Q: What is the target, and where does the binder sit?

A: It is an acyl carrier protein from Burkholderiaceae. The site is mostly helical, with adjoining loops, and mixes hydrophobic and charged residues. Every structure and change in binding described here is predicted, not measured.

Q: The target sequence is: MQTQATSLAQPLDADVRELFATLLGLAPHEIGDDQDFFELGGDSLLVIKLVARIRRKLGVELAPGDVFDHPSVASLSALLAARQGA

The starting antibody Fv is: VH: EVQLVESGGGVVQPGRSLRLSCAASGFTFSGHSMHWVRQAPGKGLEWVAVITSSGNQKYYADSVKGRFTISRDNSKSTLYLQMNNLRAEDTAVYYCARLLEYTKQSSGSTFKLFDYWGQGTLVTVSS VL: QSVLTQPPSVSAAPGQKVTISCSGSSSNDGFYLVSWYQQLPGTAPKLLIYDNSKRASGIPDRFSGSKSGTSATLGITGLQTGDEADYYCGTFDTDNDQLVFGGGTKLTVL

Backbone model:
């Protein structure tokens, strides 16, 4: 059975947005798709937590630097989709 | 040049309170998580607490929960540790530290982790 | 509750190699990105290795780090008398939201 883990941006965007919201202490609607995690109040400690939660929830291994290079919901979701092989 | 300078250490009796300060300079203080780490004389490192850059999340070691409060004033580039109900086992050198903080390298996509430690301030809890 | 276990001491002659082990819990999130610190006598600690195997700025390549499962290792080759120090592993335990240090390993260069 092929996996149904589709690379549709909207399901990954929702997962990433919820992780941003939880870590930043914001509501999901306060987080725009192109807003920078660090401009929203993120820091390196929260990146370490984000990477660990992505690994656990989505099964994708990121380095902390990947978040600095792809710091928005949209850009990080695109990276995750590429890394999942979808 | 990055500097972290702790102050407020001294000799206090058990059950008393003490407030430590850490003055930071040479970097954008408000962009970084900050930690307190202590080291009892002749012993190893014990992490005490961390506060996120905005101050919206704070985490503590089990040994200090309910007694110690970490805080920051980003307008003054200052980190604080309020220590209440002090015990003999709290005797240590207390370090202010910027730990686990990544900095983007200008010539690539890689990030390097830099930490900085202050000189420490001694707290002695003794009757 | 997280504990990082290190041997209390190791020793070797100048020019030799040592390894210092660090054992974490069975939780992957509690032992994921390991750092190593050197503390020379009378000084604050200094970062050697981060993200399991990356050297901090200015650290010579005779210092190395690796991680497999719940075990991490600091390797030091070409030992020098100036390497005599206490060495600590550390990790941020994302399950408990705590930075955890190992108990430390005293390296003696004989």

How are residues named?

A: H: and L: mark the binder's heavy and light chains, each numbered sequentially. Target residues have no prefix. Each mutant is compared with the parent, the best design so far.

Q: Do H:Y59F, L:L33V and L:D95Q make a better or a worse binder?

A: A worse binder, by prediction. Without its hydroxyl, H:F59 trades a hydrogen bond to K49 for packing against L45. The shorter L:V33 loses P64, and neutral L:Q95 loses the salt bridge to R56. Any of these losses could matter. The starting design remains the parent.

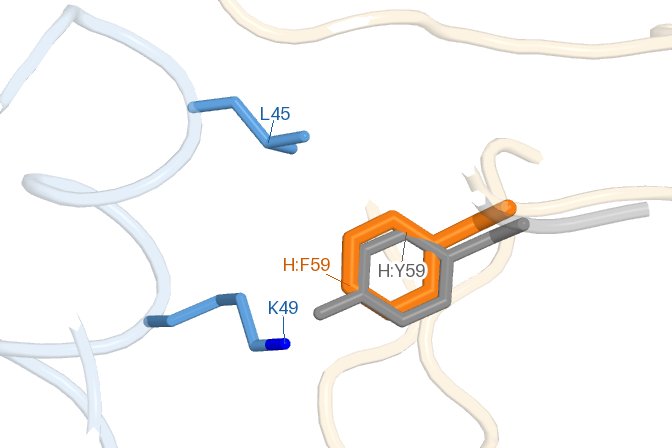
H:Y59F near L45 and K49, with the old side chain gray, the new one orange and target residues blue. Dashes in these pictures mark polar contacts in a single prediction; the text follows the consensus of the predictions, so the two can differ.

Q: Judge H:Y59F with H:E101R: does binding drop?

A: Yes, predicted binding drops, so neither is kept. H:R101 removes an acid from beside the acidic D43, which sounds useful, but only grazes S44. H:F59 again lacks the hydrogen bond to K49, a plausible cost, though this mutation never appears alone.

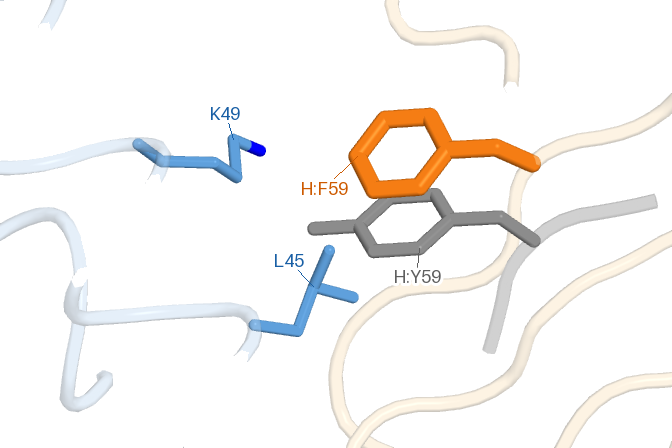
H:Y59F beside target residues L45 and K49.

Q: Your verdict on H:F111L: a help, a hindrance, or neither?

A: A predicted help, and this mutant becomes the parent. In CDR-H3, phenylalanine lies against G65 and F68, whereas leucine contacts only F68. The smaller side chain may fit this helix surface more comfortably while preserving hydrophobic contact.

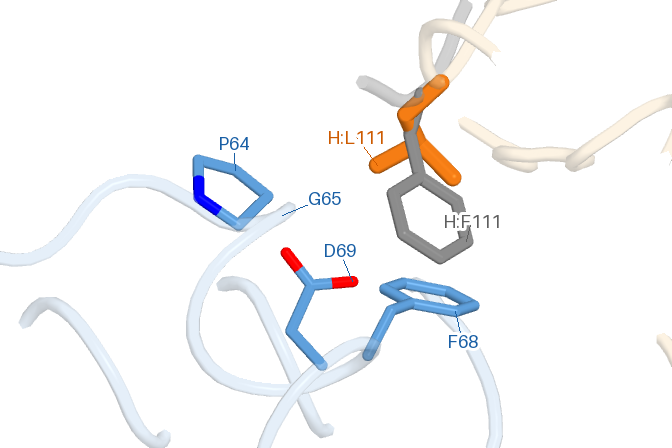
H:F111L with P64, G65, F68 and D69.

Q: Is the binder better or worse with H:L111M?

A: Worse, as modelled, so leucine stays. Methionine keeps F68 and reaches G65 again. Elsewhere, hydrogen bonds form to S44 and the F68 backbone, while L:F92 leaves K49. Crowding near G65, or the cost of ordering a flexible side chain, may outweigh the gains.

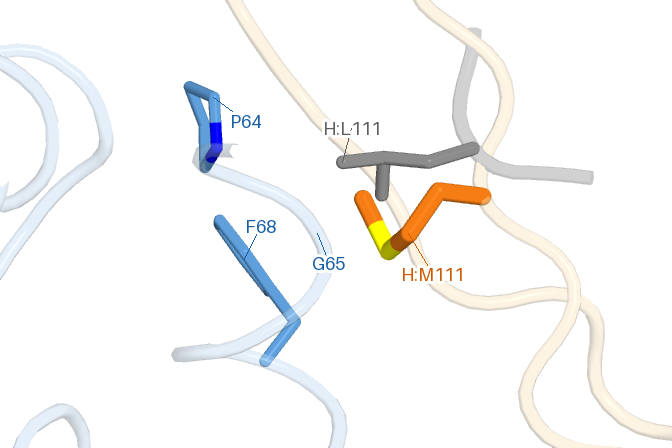
H:L111M with P64, G65 and F68.

Q: Judge L:D29V: does binding fall?

A: Yes, computed binding falls sharply. This CDR-L1 aspartate forms salt bridges with R55 and R56, while valine makes no lasting contact. The binder shifts, and H:Y59 loses its hydrogen bond to K49. The acid probably anchors the loop against the arginine pair, and it is retained.

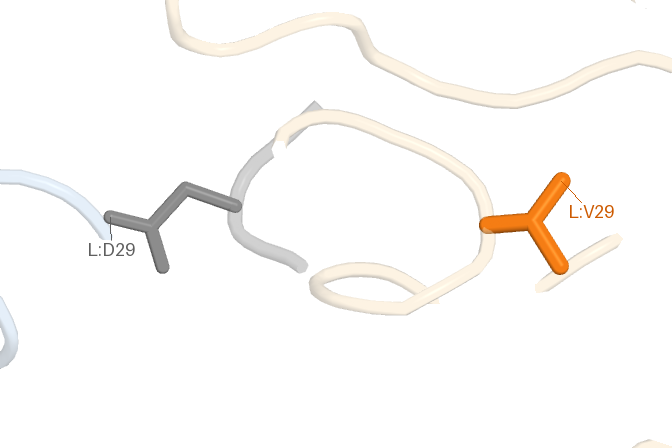
L:D29V, with the old binder laid onto the new pose.

Q: Do H:G31R, H:Y102Q and L:F92M help, hinder, or neither?

A: They are predicted to hinder greatly and are discarded. H:Y102 nestles against I48, P64 and F68, with a backbone hydrogen bond to S44; glutamine merely brushes F68. H:R31 loses a faint contact with D43, and L:M92 keeps L45 while exchanging K49 for I48. Losing the tyrosine looks costliest, but the effects cannot be separated.

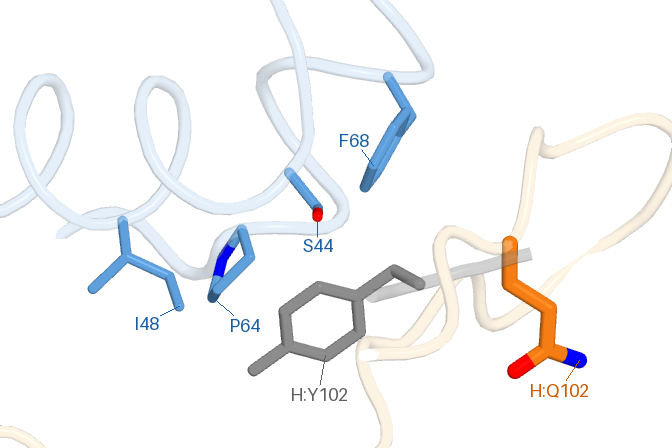
H:Y102Q with S44, I48, P64 and F68.

Q: Does H:S33P give a better or a worse binder?

A: Neither; predicted binding stays comparable, and the parent stands. In CDR-H1, proline turns glancing contacts with D43 and L45 into packing, and H:E101 gains a hydrogen bond to S44. However, H:L100 leaves I48 and H:Y102 loses its bond to S44, so the changes may cancel.

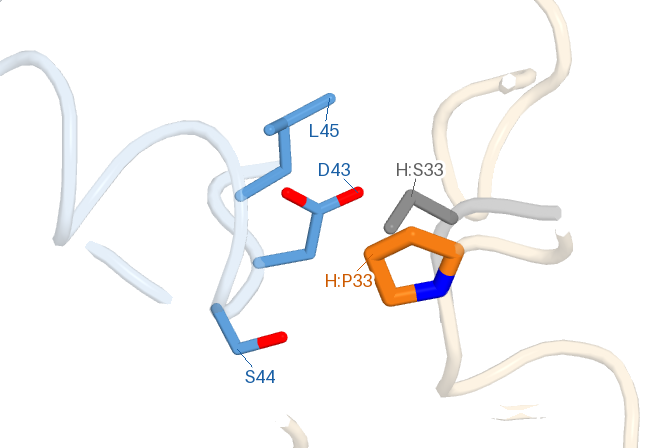
H:S33P with D43, S44 and L45.

Q: Judge H:L111F with H:F114E: does binding drop?

A: No, it holds steady in the prediction, and neither is adopted. H:F111 contacts F68 as leucine does, this time without G65. Heavy position 114 has no stable target contact before or after, and H:K104 loses its salt bridge to D69. The contacts do not clearly explain why leucine's earlier advantage disappears here.

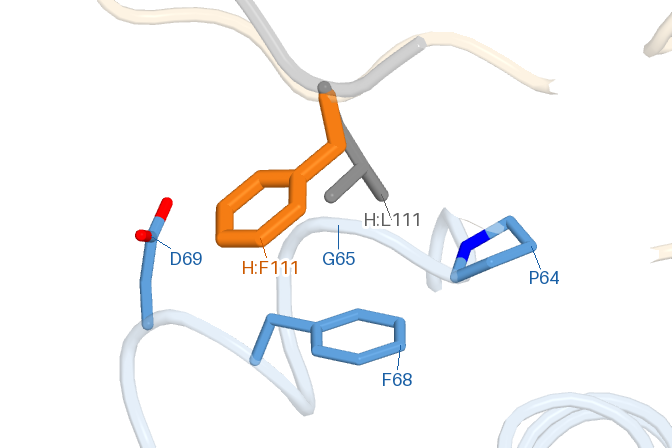
H:L111F with P64, G65, F68 and D69.

Q: Your verdict on L:D95E: help, hindrance, or neither?

A: Neither, really, as computed. Glutamate in CDR-L3 preserves the salt bridge to R56 and adds packing against it, suggesting that charge matters more than length here. The parent keeps aspartate.

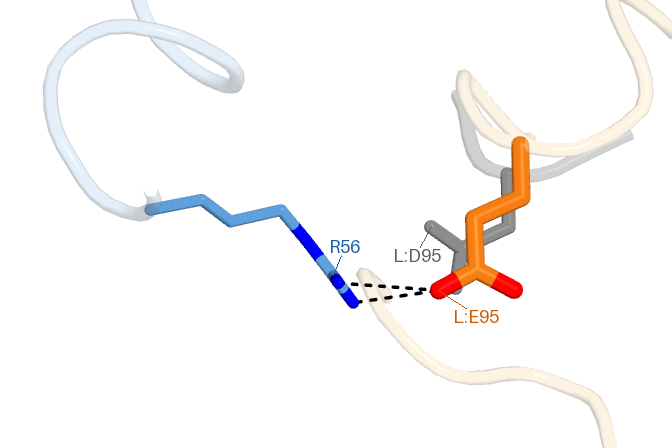
L:D95E beside target residue R56.

Q: Do H:K104R, L:F31H and L:Y32R make the binder better or worse?

A: Better, by prediction, and all three enter the parent. H:R104 maintains the salt bridge to D69. L:R32 gives up the tyrosine's packing against R55 and its hydrogen bonds to E61 and the L62 backbone. Next door, L:H31 takes over R55 and E61, where phenylalanine has no stable contact. This handover does not obviously explain the gain, which belongs to the set.

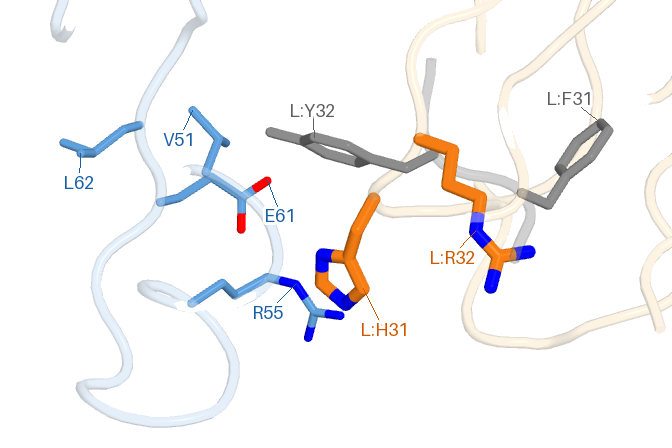
L:Y32R and L:F31H with V51, R55, E61 and L62.

Q: Judge H:G31L, L:F92Y and L:D97S: does binding decline?

A: Yes, modelled binding declines steeply, leaving the parent unchanged. L:S97 reduces a salt bridge with K49 to a hydrogen bond, and H:Q57 loses its own bond to that lysine. L:Y92 still meets L45 and I48, but brings a hydroxyl toward a hydrophobic surface. H:L31 loses glycine's slight touch on D43. Weaker charge pairing or an awkward hydroxyl could contribute.

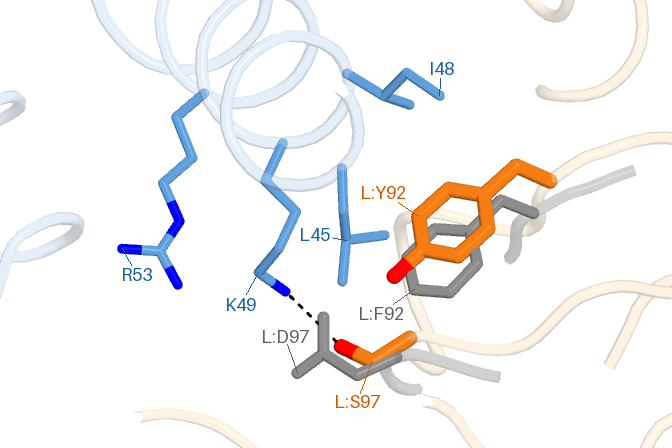
L:F92Y and L:D97S with L45, I48, K49 and R53.

Q: Is H:S33L a help, a hindrance, or neither?

A: Neither, in the prediction, so serine stays. Leucine keeps L45 and replaces the hydrogen bond to D43 with packing. H:Y102 gains contacts, but H:T52 leaves L46 and H:S53 loses hydrogen bonds to G41 and D43. As with proline, extra packing seems to be offset nearby.

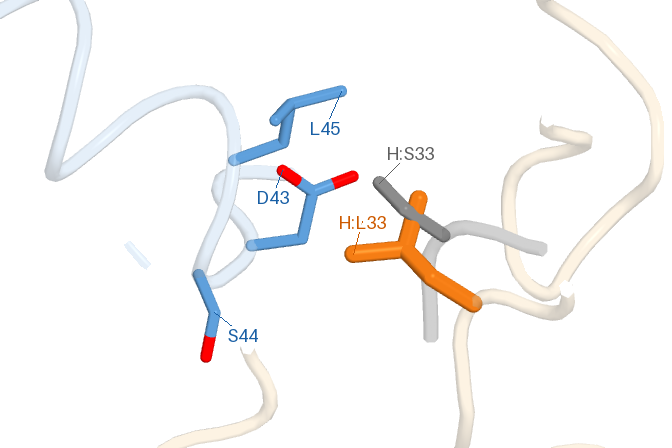
H:S33L with D43, S44 and L45.

Q: Do H:Q57H, H:Y59L and H:Y102E yield a better or a worse binder?

A: A far worse one, as predicted, and none is kept. H:H57 and H:L59 both lose hydrogen bonds to K49, and H:H57 also loses one to the L23 backbone. H:E102 only skims S44 and F68, where tyrosine bonds to S44 and covers P64 and F68. The pose moves, perhaps because polar and hydrophobic anchors go together.

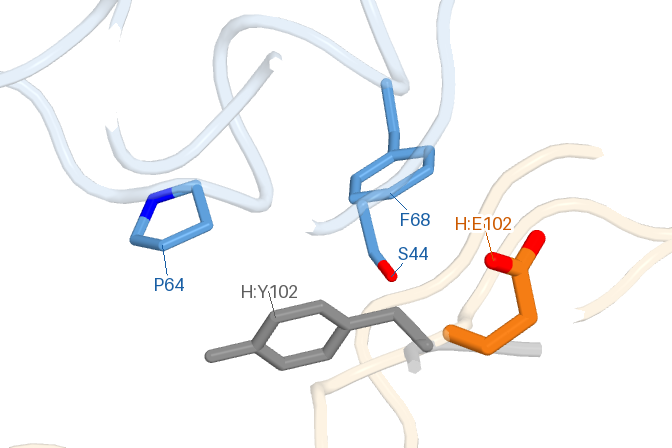
H:Y102E with S44, P64 and F68.

Q: Judge H:G31K with H:S54T: does binding drop?

A: No, predicted binding climbs, and this mutant becomes the parent. In CDR-H2, H:T54 rests against G41, where serine makes no lasting contact. H:K31 only brushes E39 and D43, though its positive charge may suit these acids. L:T94 gains a hydrogen bond to R56, while those from H:S33 to D43 and L:H31 to E61 disappear. Either mutation could supply the benefit.

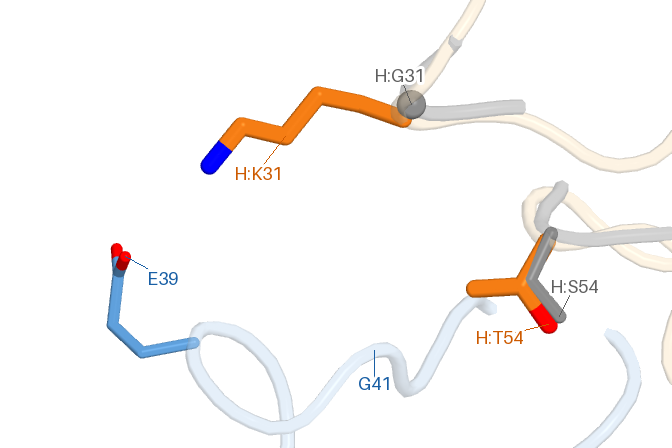
H:G31K and H:S54T with E39 and G41.

Q: Your verdict on H:S33M, H:T54L and H:L100I: help, hindrance, or neither?

A: A large predicted hindrance, so the parent stands. H:M33 still meets L45, but H:L54 loses G41 and H:I100 loses I48. The binder shifts, taking H:V50 off L45 and H:T52 off L46. Added bulk or altered branching may spoil a close fit.

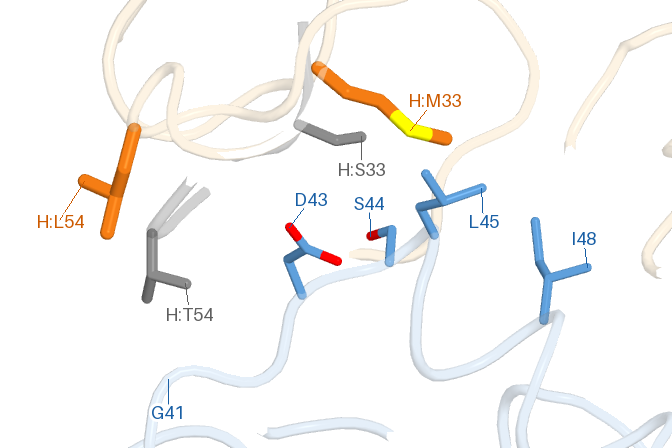
H:S33M and H:T54L with G41, D43, S44, L45 and I48.

Q: Which design is best overall?

A: The one carrying H:G31K, H:S54T, H:K104R, H:F111L, L:F31H and L:Y32R. It is predicted to bind far better than the start, with a confidently modelled interface.

Its sequence is: VH: EVQLVESGGGVVQPGRSLRLSCAASGFTFSKHSMHWVRQAPGKGLEWVAVITSTGNQKYYADSVKGRFTISRDNSKSTLYLQMNNLRAEDTAVYYCARLLEYTRQSSGSTLKLFDYWGQGTLVTVSS VL: QSVLTQPPSVSAAPGQKVTISCSGSSSNDGHRLVSWYQQLPGTAPKLLIYDNSKRASGIPDRFSGSKSGTSATLGITGLQTGDEADYYCGTFDTDNDQLVFGGGTKLTVL

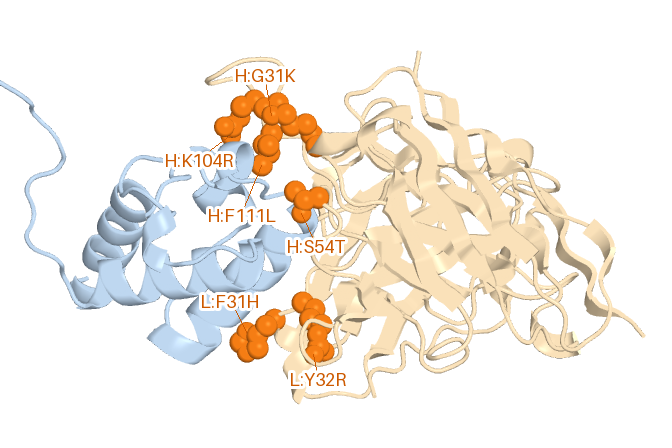
The final complex, with the target pale blue, the binder pale orange and side chains that differ from the start as orange spheres.

Q: What does this target want from a binder?

A: The predictions favor hydrophobic cover over L45, I48, P64 and F68: aromatic rings at H:Y102 and L:F92, and leucines at H:L100 and H:L111. Only the last is supported by single mutations.

Around that patch, they favor complementary polar groups: acids at L:D29 and L:D95 for the R55 and R56 region, with glutamate tolerated at the latter; L:D97, H:Q57 and H:Y59 around K49; and a base at H:R104 for D69. Near G41 and D43, they favor small polar H:S53 and H:T54, accompanied by H:K31.

They argue against removing the acid at L:D29 or placing methionine at heavy position 111, and extra bulk at heavy position 33 brings no gain. Combined mutants also caution against stripping K49 of its partners or exchanging the H:Y102 ring for a polar, nonaromatic side chain.